# Tuning a helical minibinder against the chaperone NapD

The target is the chaperone NapD from Pasteurellaceae: MNKENLIDKNIQDWHVVGLIVQGNPQKMAAIQTALLEIEHTEIPTFDEKNGKLVVVMQSHDQHILLNNMESVNNIDGVVNVSLIYHEQDEKKK

The starting design is an 89-residue minibinder: SPKRRVIVILFQYLIREAFEEVEEEPGITEEEAREAAREIRETTREFISELFREYGYSEEQVREIIRALSRTFDEFAEEAIEEVRRKNQ

The site is a face of NapD's beta sheet and an adjoining loop. Its middle is largely nonpolar, with Val16, Ile20, Val54, Ile84 and Tyr85 arranged around Gly18. The loop contributes Glu42, Pro44 and Thr45, while Lys52 and Glu87 add charge on the strands. The binder lays its first helix across the sheet and brings its second up to the loop.

Every structure and change in binding described here comes from computation, not measurement. Each round starts from the best design so far.

## Round 1: L10F

The binder's Leu10, on helix 1, rests against NapD's Gly18, Val54 and Ile84. L10F gives it an aromatic ring.

This variant is predicted to bind less strongly than the starting design, and it has no reliable docked structure. Glycine leaves a hollow in a sheet's surface, and this one may accommodate leucine better than a broad, rigid ring.

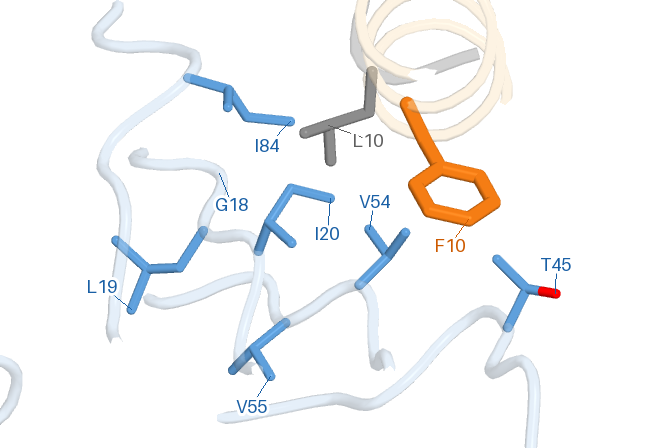
L10F near NapD's Gly18, Val54 and Ile84, with the old side chain in gray, the new one in orange and target residues in blue. Each close-up shows one of several predicted models, with close polar atoms joined by dashes; a bond that most other predictions lack is treated as absent in the text.

## Round 2: K3A+V6R

Early in helix 1, the binder's Lys3 forms a salt bridge with NapD's Glu42, and its Val6 touches the target's Val16 and Tyr85. They become alanine and arginine.

The computed outcome is a decline in binding, with the binder's placement uncertain. Either removing the charge pair or pushing a charge into a nonpolar patch could be responsible.

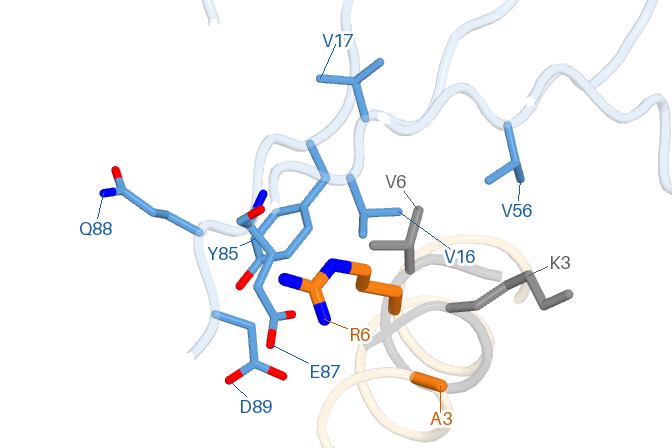
K3A+V6R laid onto the earlier design's pose, near NapD's Val16, Tyr85 and Glu87.

## Round 3: P2R+I9L

P2R replaces the proline at the start of helix 1, next to NapD's Asp89. I9L reshapes the side chain that leans on the target's Tyr85.

The pair is predicted to reduce affinity, and no dependable contacts emerge. Arginine might seem a natural partner for aspartate, but proline may help start the helix, or leucine may fit the tyrosine ring less well.

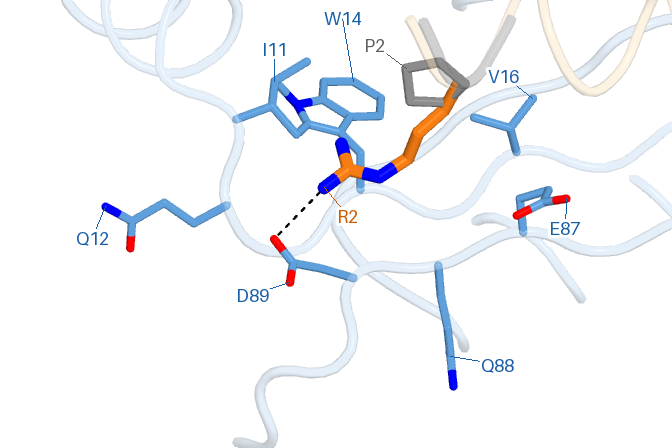
P2R beside NapD's Trp14, Glu87 and Asp89.

## Round 4: K3R+I9V

K3R keeps a positive charge opposite NapD's Glu42. I9V trims a carbon from the isoleucine touching the target's Tyr85.

This variant is expected to come out about level with the starting design, so it is not kept. The binder's Arg3 and Val9 preserve the old contacts, and its Phe47 settles against NapD's Thr45. Conserving charge at one position and beta branching at the other appears to be tolerated.

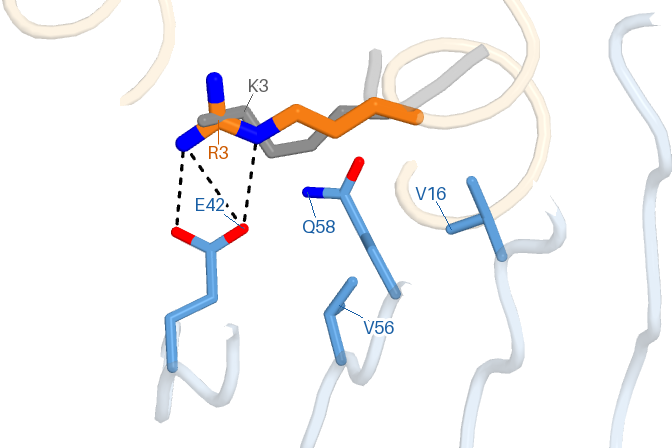
K3R with NapD's Glu42, Val56 and Gln58.

## Round 5: L10M+F11S

L10M puts a flexible chain in place of the leucine over NapD's Gly18. F11S exchanges the ring against the target's Thr45 for a small polar group.

Together they produce a predicted loss in binding, without a well-defined complex. Methionine may fill the hollow less snugly, and serine offers little surface for packing.

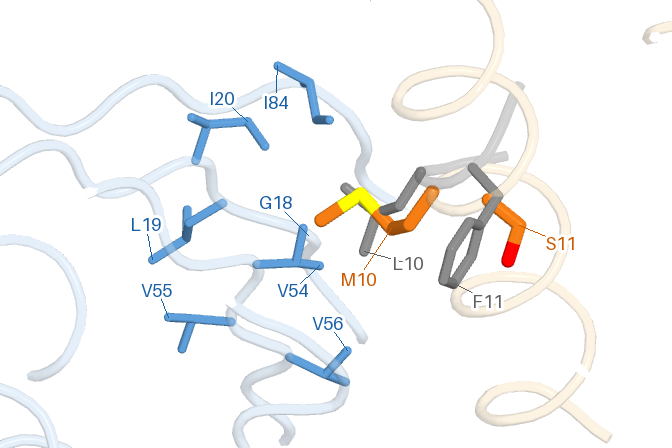
L10M+F11S near NapD's Gly18, Ile20 and Val54.

## Round 6: V6F+L10W

Aromatic rings replace the binder's Val6, which meets NapD's Val16 and Tyr85, and its Leu10, one helical turn along over the target's Gly18.

The variant is modelled to lose affinity, and how it would sit is unclear. The larger side chains could hold the helix away from the sheet. The starting design remains the best so far.

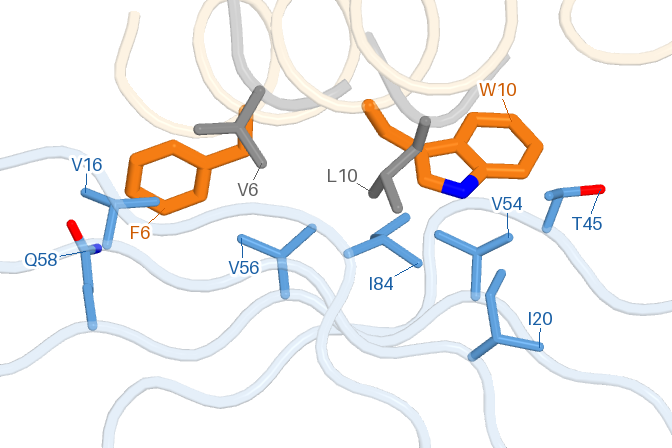
V6F+L10W facing NapD's Val16, Val54 and Ile84.

## Round 7: F47M+L51Y

On helix 2, the binder's Phe47 only grazes NapD's Thr45, while its Leu51 lies against the target's Pro44. They become methionine and tyrosine.

In the prediction, this variant binds more strongly than the starting design, and both substitutions carry forward. Tyr51 keeps the proline contact and adds a hydrogen bond to NapD's Glu42, whereas Met47 still hardly reaches Thr45. Tyrosine's combination of ring and hydroxyl is a plausible explanation, though neither substitution is tested alone.

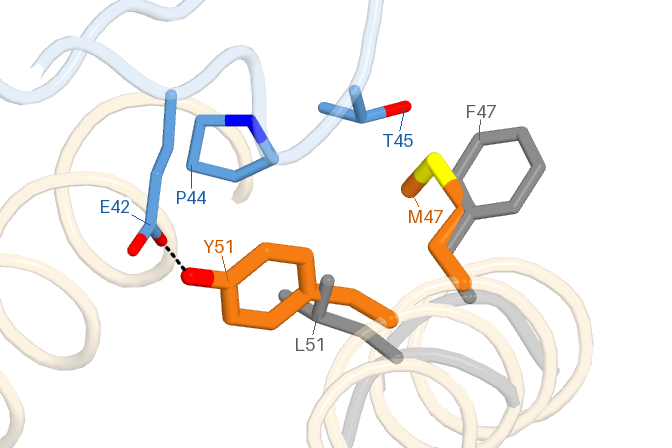
F47M+L51Y alongside NapD's Glu42, Pro44 and Thr45.

## Round 8: K3E+V6Q

K3E reverses the charge of the lysine that pairs with NapD's Glu42 and now also touches its Gln58. V6Q brings a polar amide to the target's Val16 and Tyr85.

The computed result is a steep decline in binding, with no trustworthy arrangement of the chains. Glutamate probably repels Glu42, and glutamine may be costly to bury without hydrogen-bond partners.

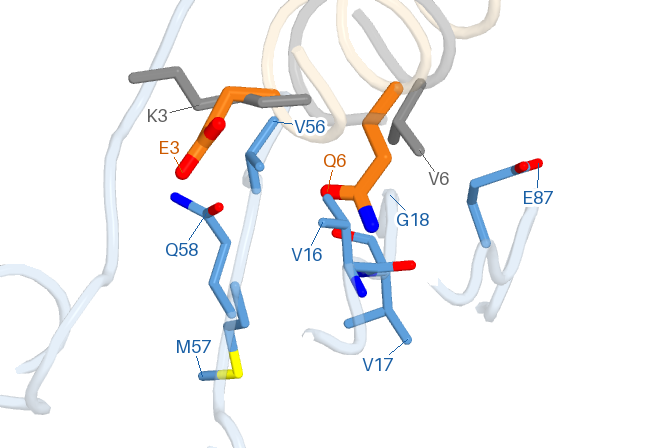
K3E+V6Q laid onto the earlier design's pose, near NapD's Val16, Val56 and Gln58.

## Round 9: L10I+F11D

The binder's Leu10, still against NapD's Gly18, Val54 and Ile84, becomes isoleucine. Its Phe11, against the target's Thr45, becomes aspartate.

This change is predicted to reduce affinity sharply and leaves the binding geometry unresolved. Isoleucine branches closer to the backbone and may miss the hollow, while aspartate would have to shed water to enter the interface.

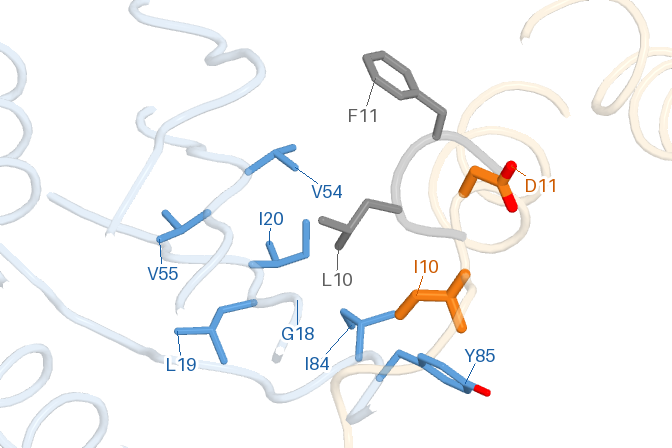
L10I+F11D laid onto the earlier design's pose, over NapD's Gly18, Val54 and Ile84.

## Round 10: E50Q

The binder's Glu50, on helix 2, has no lasting contact with NapD. E50Q removes its charge while keeping its size.

The variant is expected to finish roughly level with the best design so far and is set aside. Gln50 finds no regular partner either, which fits the neutral result.

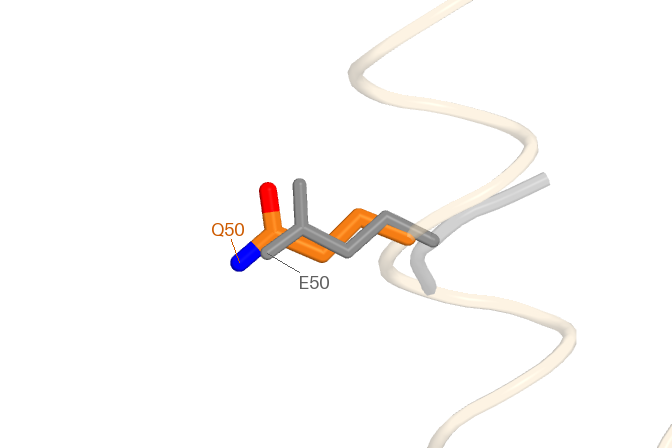
E50Q, with no target residue close enough to be drawn.

## Round 11: F11I

F11I swaps the binder's ring against NapD's Thr45 for a smaller, branched hydrocarbon.

The substitution produces a computed loss in binding and is not kept. Ile11 makes no consistent contact with the target, suggesting that in this design it is too short to reach the loop.

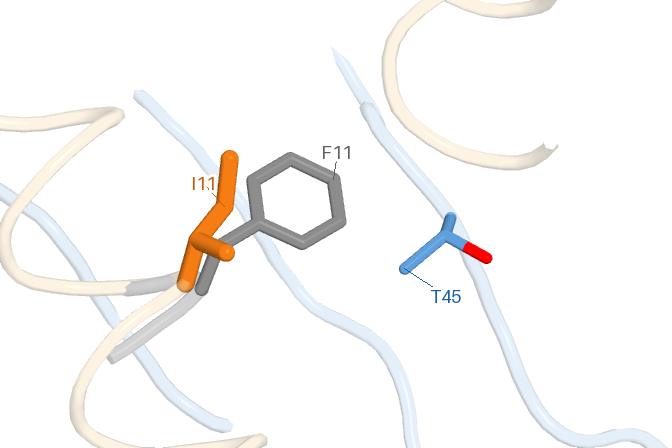
F11I next to NapD's Thr45.

## Round 12: L10V+F11R

L10V shortens the binder's side chain over NapD's Gly18, Val54 and Ile84. F11R replaces the ring at the target's Thr45 with a long, charged chain.

The variant is predicted to lose a great deal of affinity, and it cannot be placed with confidence. Valine may leave a gap at the center, and arginine may be poorly solvated beside it.

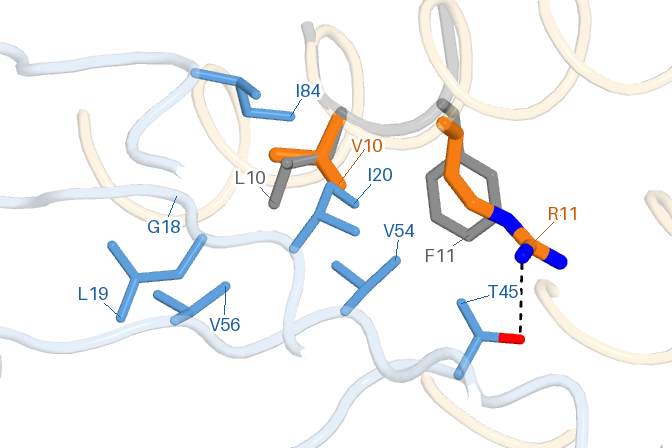
L10V+F11R near NapD's Gly18, Thr45 and Val54.

## Round 13: R5V+E17T

The binder's Arg5 and Glu17 form salt bridges with NapD's Glu87 and Lys52, respectively. Valine and threonine take their places.

This variant appears in the modelling to bind less strongly than the best design so far, and its orientation is uncertain. Neither replacement can form a salt bridge, and both are less favorable in a helix, so lost attraction and a less stable helix are both plausible causes.

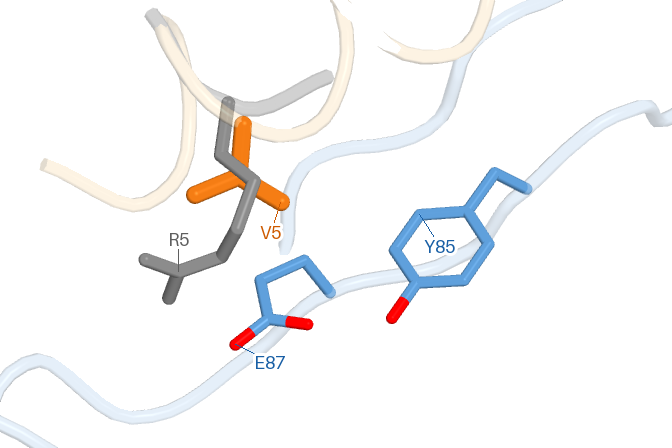
R5V beside NapD's Tyr85 and Glu87.

## Round 14: E50Q+V62K

E50Q returns, joined by a valine-to-lysine substitution on helix 3. Neither of the binder's original residues is in sustained contact with NapD.

The predicted outcome is a large improvement in binding, and both substitutions are kept. The new side chains also stay clear of the target, but contacts shift elsewhere. The binder's Phe11 moves from NapD's Thr45 to Pro44, its Tyr51 presses against the target's Glu42, and its Tyr55 hydrogen-bonds to the backbone of the target's Ile43. The binder's Ile7 loses touch with NapD's Val56.

Since E50Q alone is neutral in the same design, V62K seems to matter, by itself or with Gln50. Direct contacts do not explain why. Altered helix packing is one possibility, and a less negative binder facing an acidic target is another.

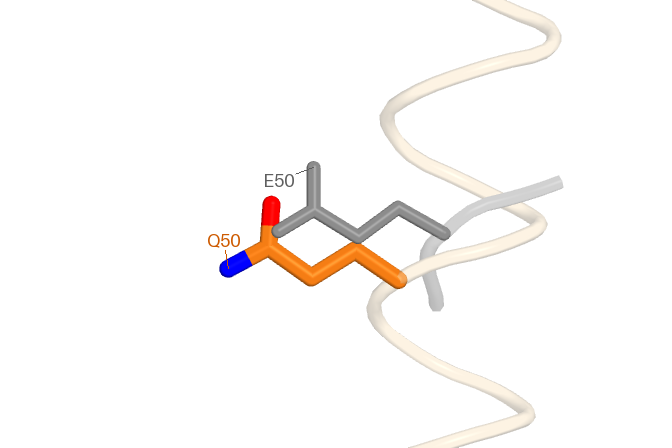
E50Q, with no NapD residue near enough to appear.

## Round 15: Y13I+Y55L

The binder's Tyr13, on helix 1, covers NapD's Ile20 and Ile84. Its loop residue Tyr55 touches the target's Glu42 and hydrogen-bonds to the Ile43 backbone. They become isoleucine and leucine.

The pair is computed to be strongly affinity-reducing, with no clear binding mode. Isoleucine probably covers less of the sheet, and leucine has no hydroxyl to offer NapD's loop.

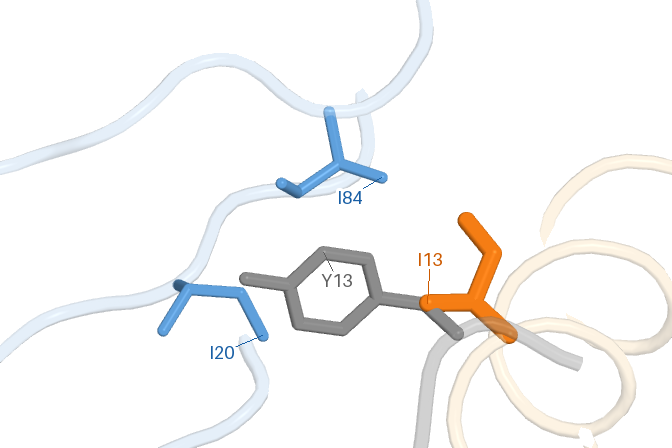
Y13I with NapD's Ile20 and Ile84.

## Round 16: F11I

F11I is tried again, now in a binder that carries Gln50 and Lys62 and whose Phe11 rests on NapD's Pro44.

The variant is expected to come out far ahead of the best design so far, and it carries forward. Ile11 reaches NapD's Thr45, the binder's Ile7 gains the target's Pro44 and Val56, and its Leu10 gains the target's Leu19. In exchange, the binder's Leu14 leaves NapD's Val54, and its Tyr51 gives up both packing and hydrogen bonding with Glu42.

The smaller side chain may let helix 1 settle more closely in this design. The contrast with round 11 shows that the rest of the binder can reverse a substitution's predicted effect.

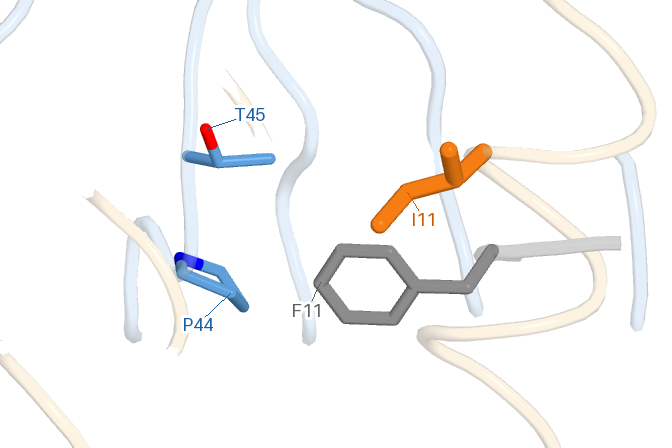
F11I beside NapD's Pro44 and Thr45.

## Round 17: E17Y+Y55N

E17Y replaces the binder's salt-bridge partner for NapD's Lys52. Y55N shortens the loop residue that now hydrogen-bonds to the target's Glu42 and lies against its Pro44.

The variant is predicted to lose affinity and is dropped. Tyr17 only brushes Lys52, and Asn55 has no stable hold on the target. A new hydrogen bond from the binder's Gln50 to NapD's Thr45 apparently does not make up the difference.

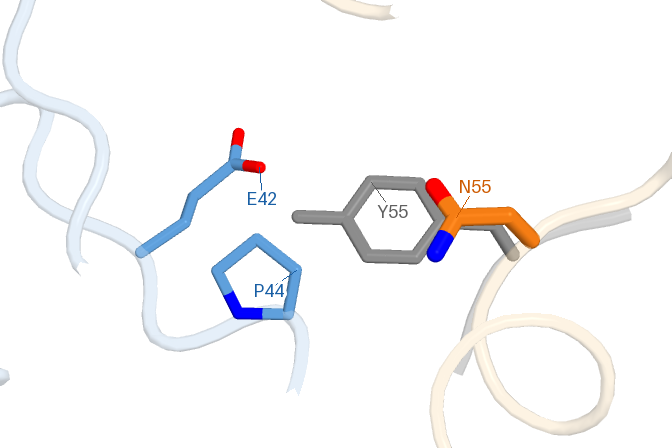
Y55N near NapD's Glu42 and Pro44.

## The final design: F11I+F47M+E50Q+L51Y+V62K

The best design overall comes from round 16: SPKRRVIVILIQYLIREAFEEVEEEPGITEEEAREAAREIRETTREMISQYFREYGYSEEQKREIIRALSRTFDEFAEEAIEEVRRKNQ

It is predicted to bind far better than the starting design, with a confidently modelled interface.

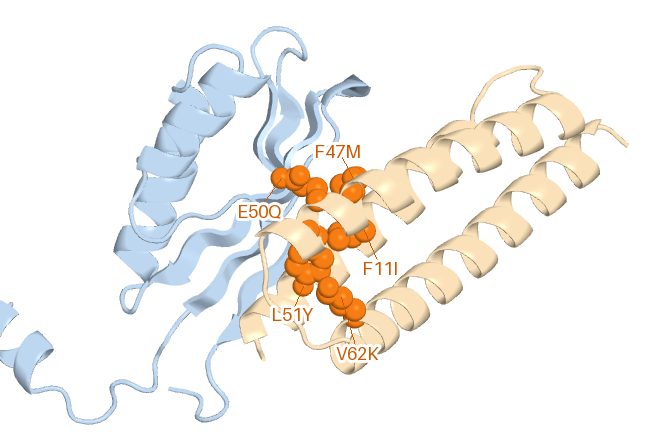
The final complex, with NapD in pale blue, the binder in pale orange and the side chains that differ from the start as orange spheres.

## What NapD wants from a binder

The predictions favor a helix that meets the sheet with closely fitted nonpolar side chains: valine at binder position 6, isoleucine or perhaps valine at 9, leucine at 10 over NapD's Gly18, and tyrosine at 13 over its Ile20 and Ile84. The binder's Ile7 and Leu14 extend this surface. Complementary charges flank it, positive at positions 3 and 5 for the target's Glu42 and Glu87, and negative at 17 for its Lys52.

At NapD's loop, the favored binder offers Met47, Gln50 and tyrosines at 51 and 55. Position 11 does best with a nonpolar side chain, and isoleucine beats phenylalanine only once Gln50 and Lys62, which lies outside the interface, are present.

The predictions argue against replacing the binder's Leu10, putting bulky or polar groups at 6 or polar ones at 11, breaking the salt bridges, and removing Tyr13 or Tyr55. Most of these warnings rest on paired substitutions, so they are firmer as a pattern than for any single position.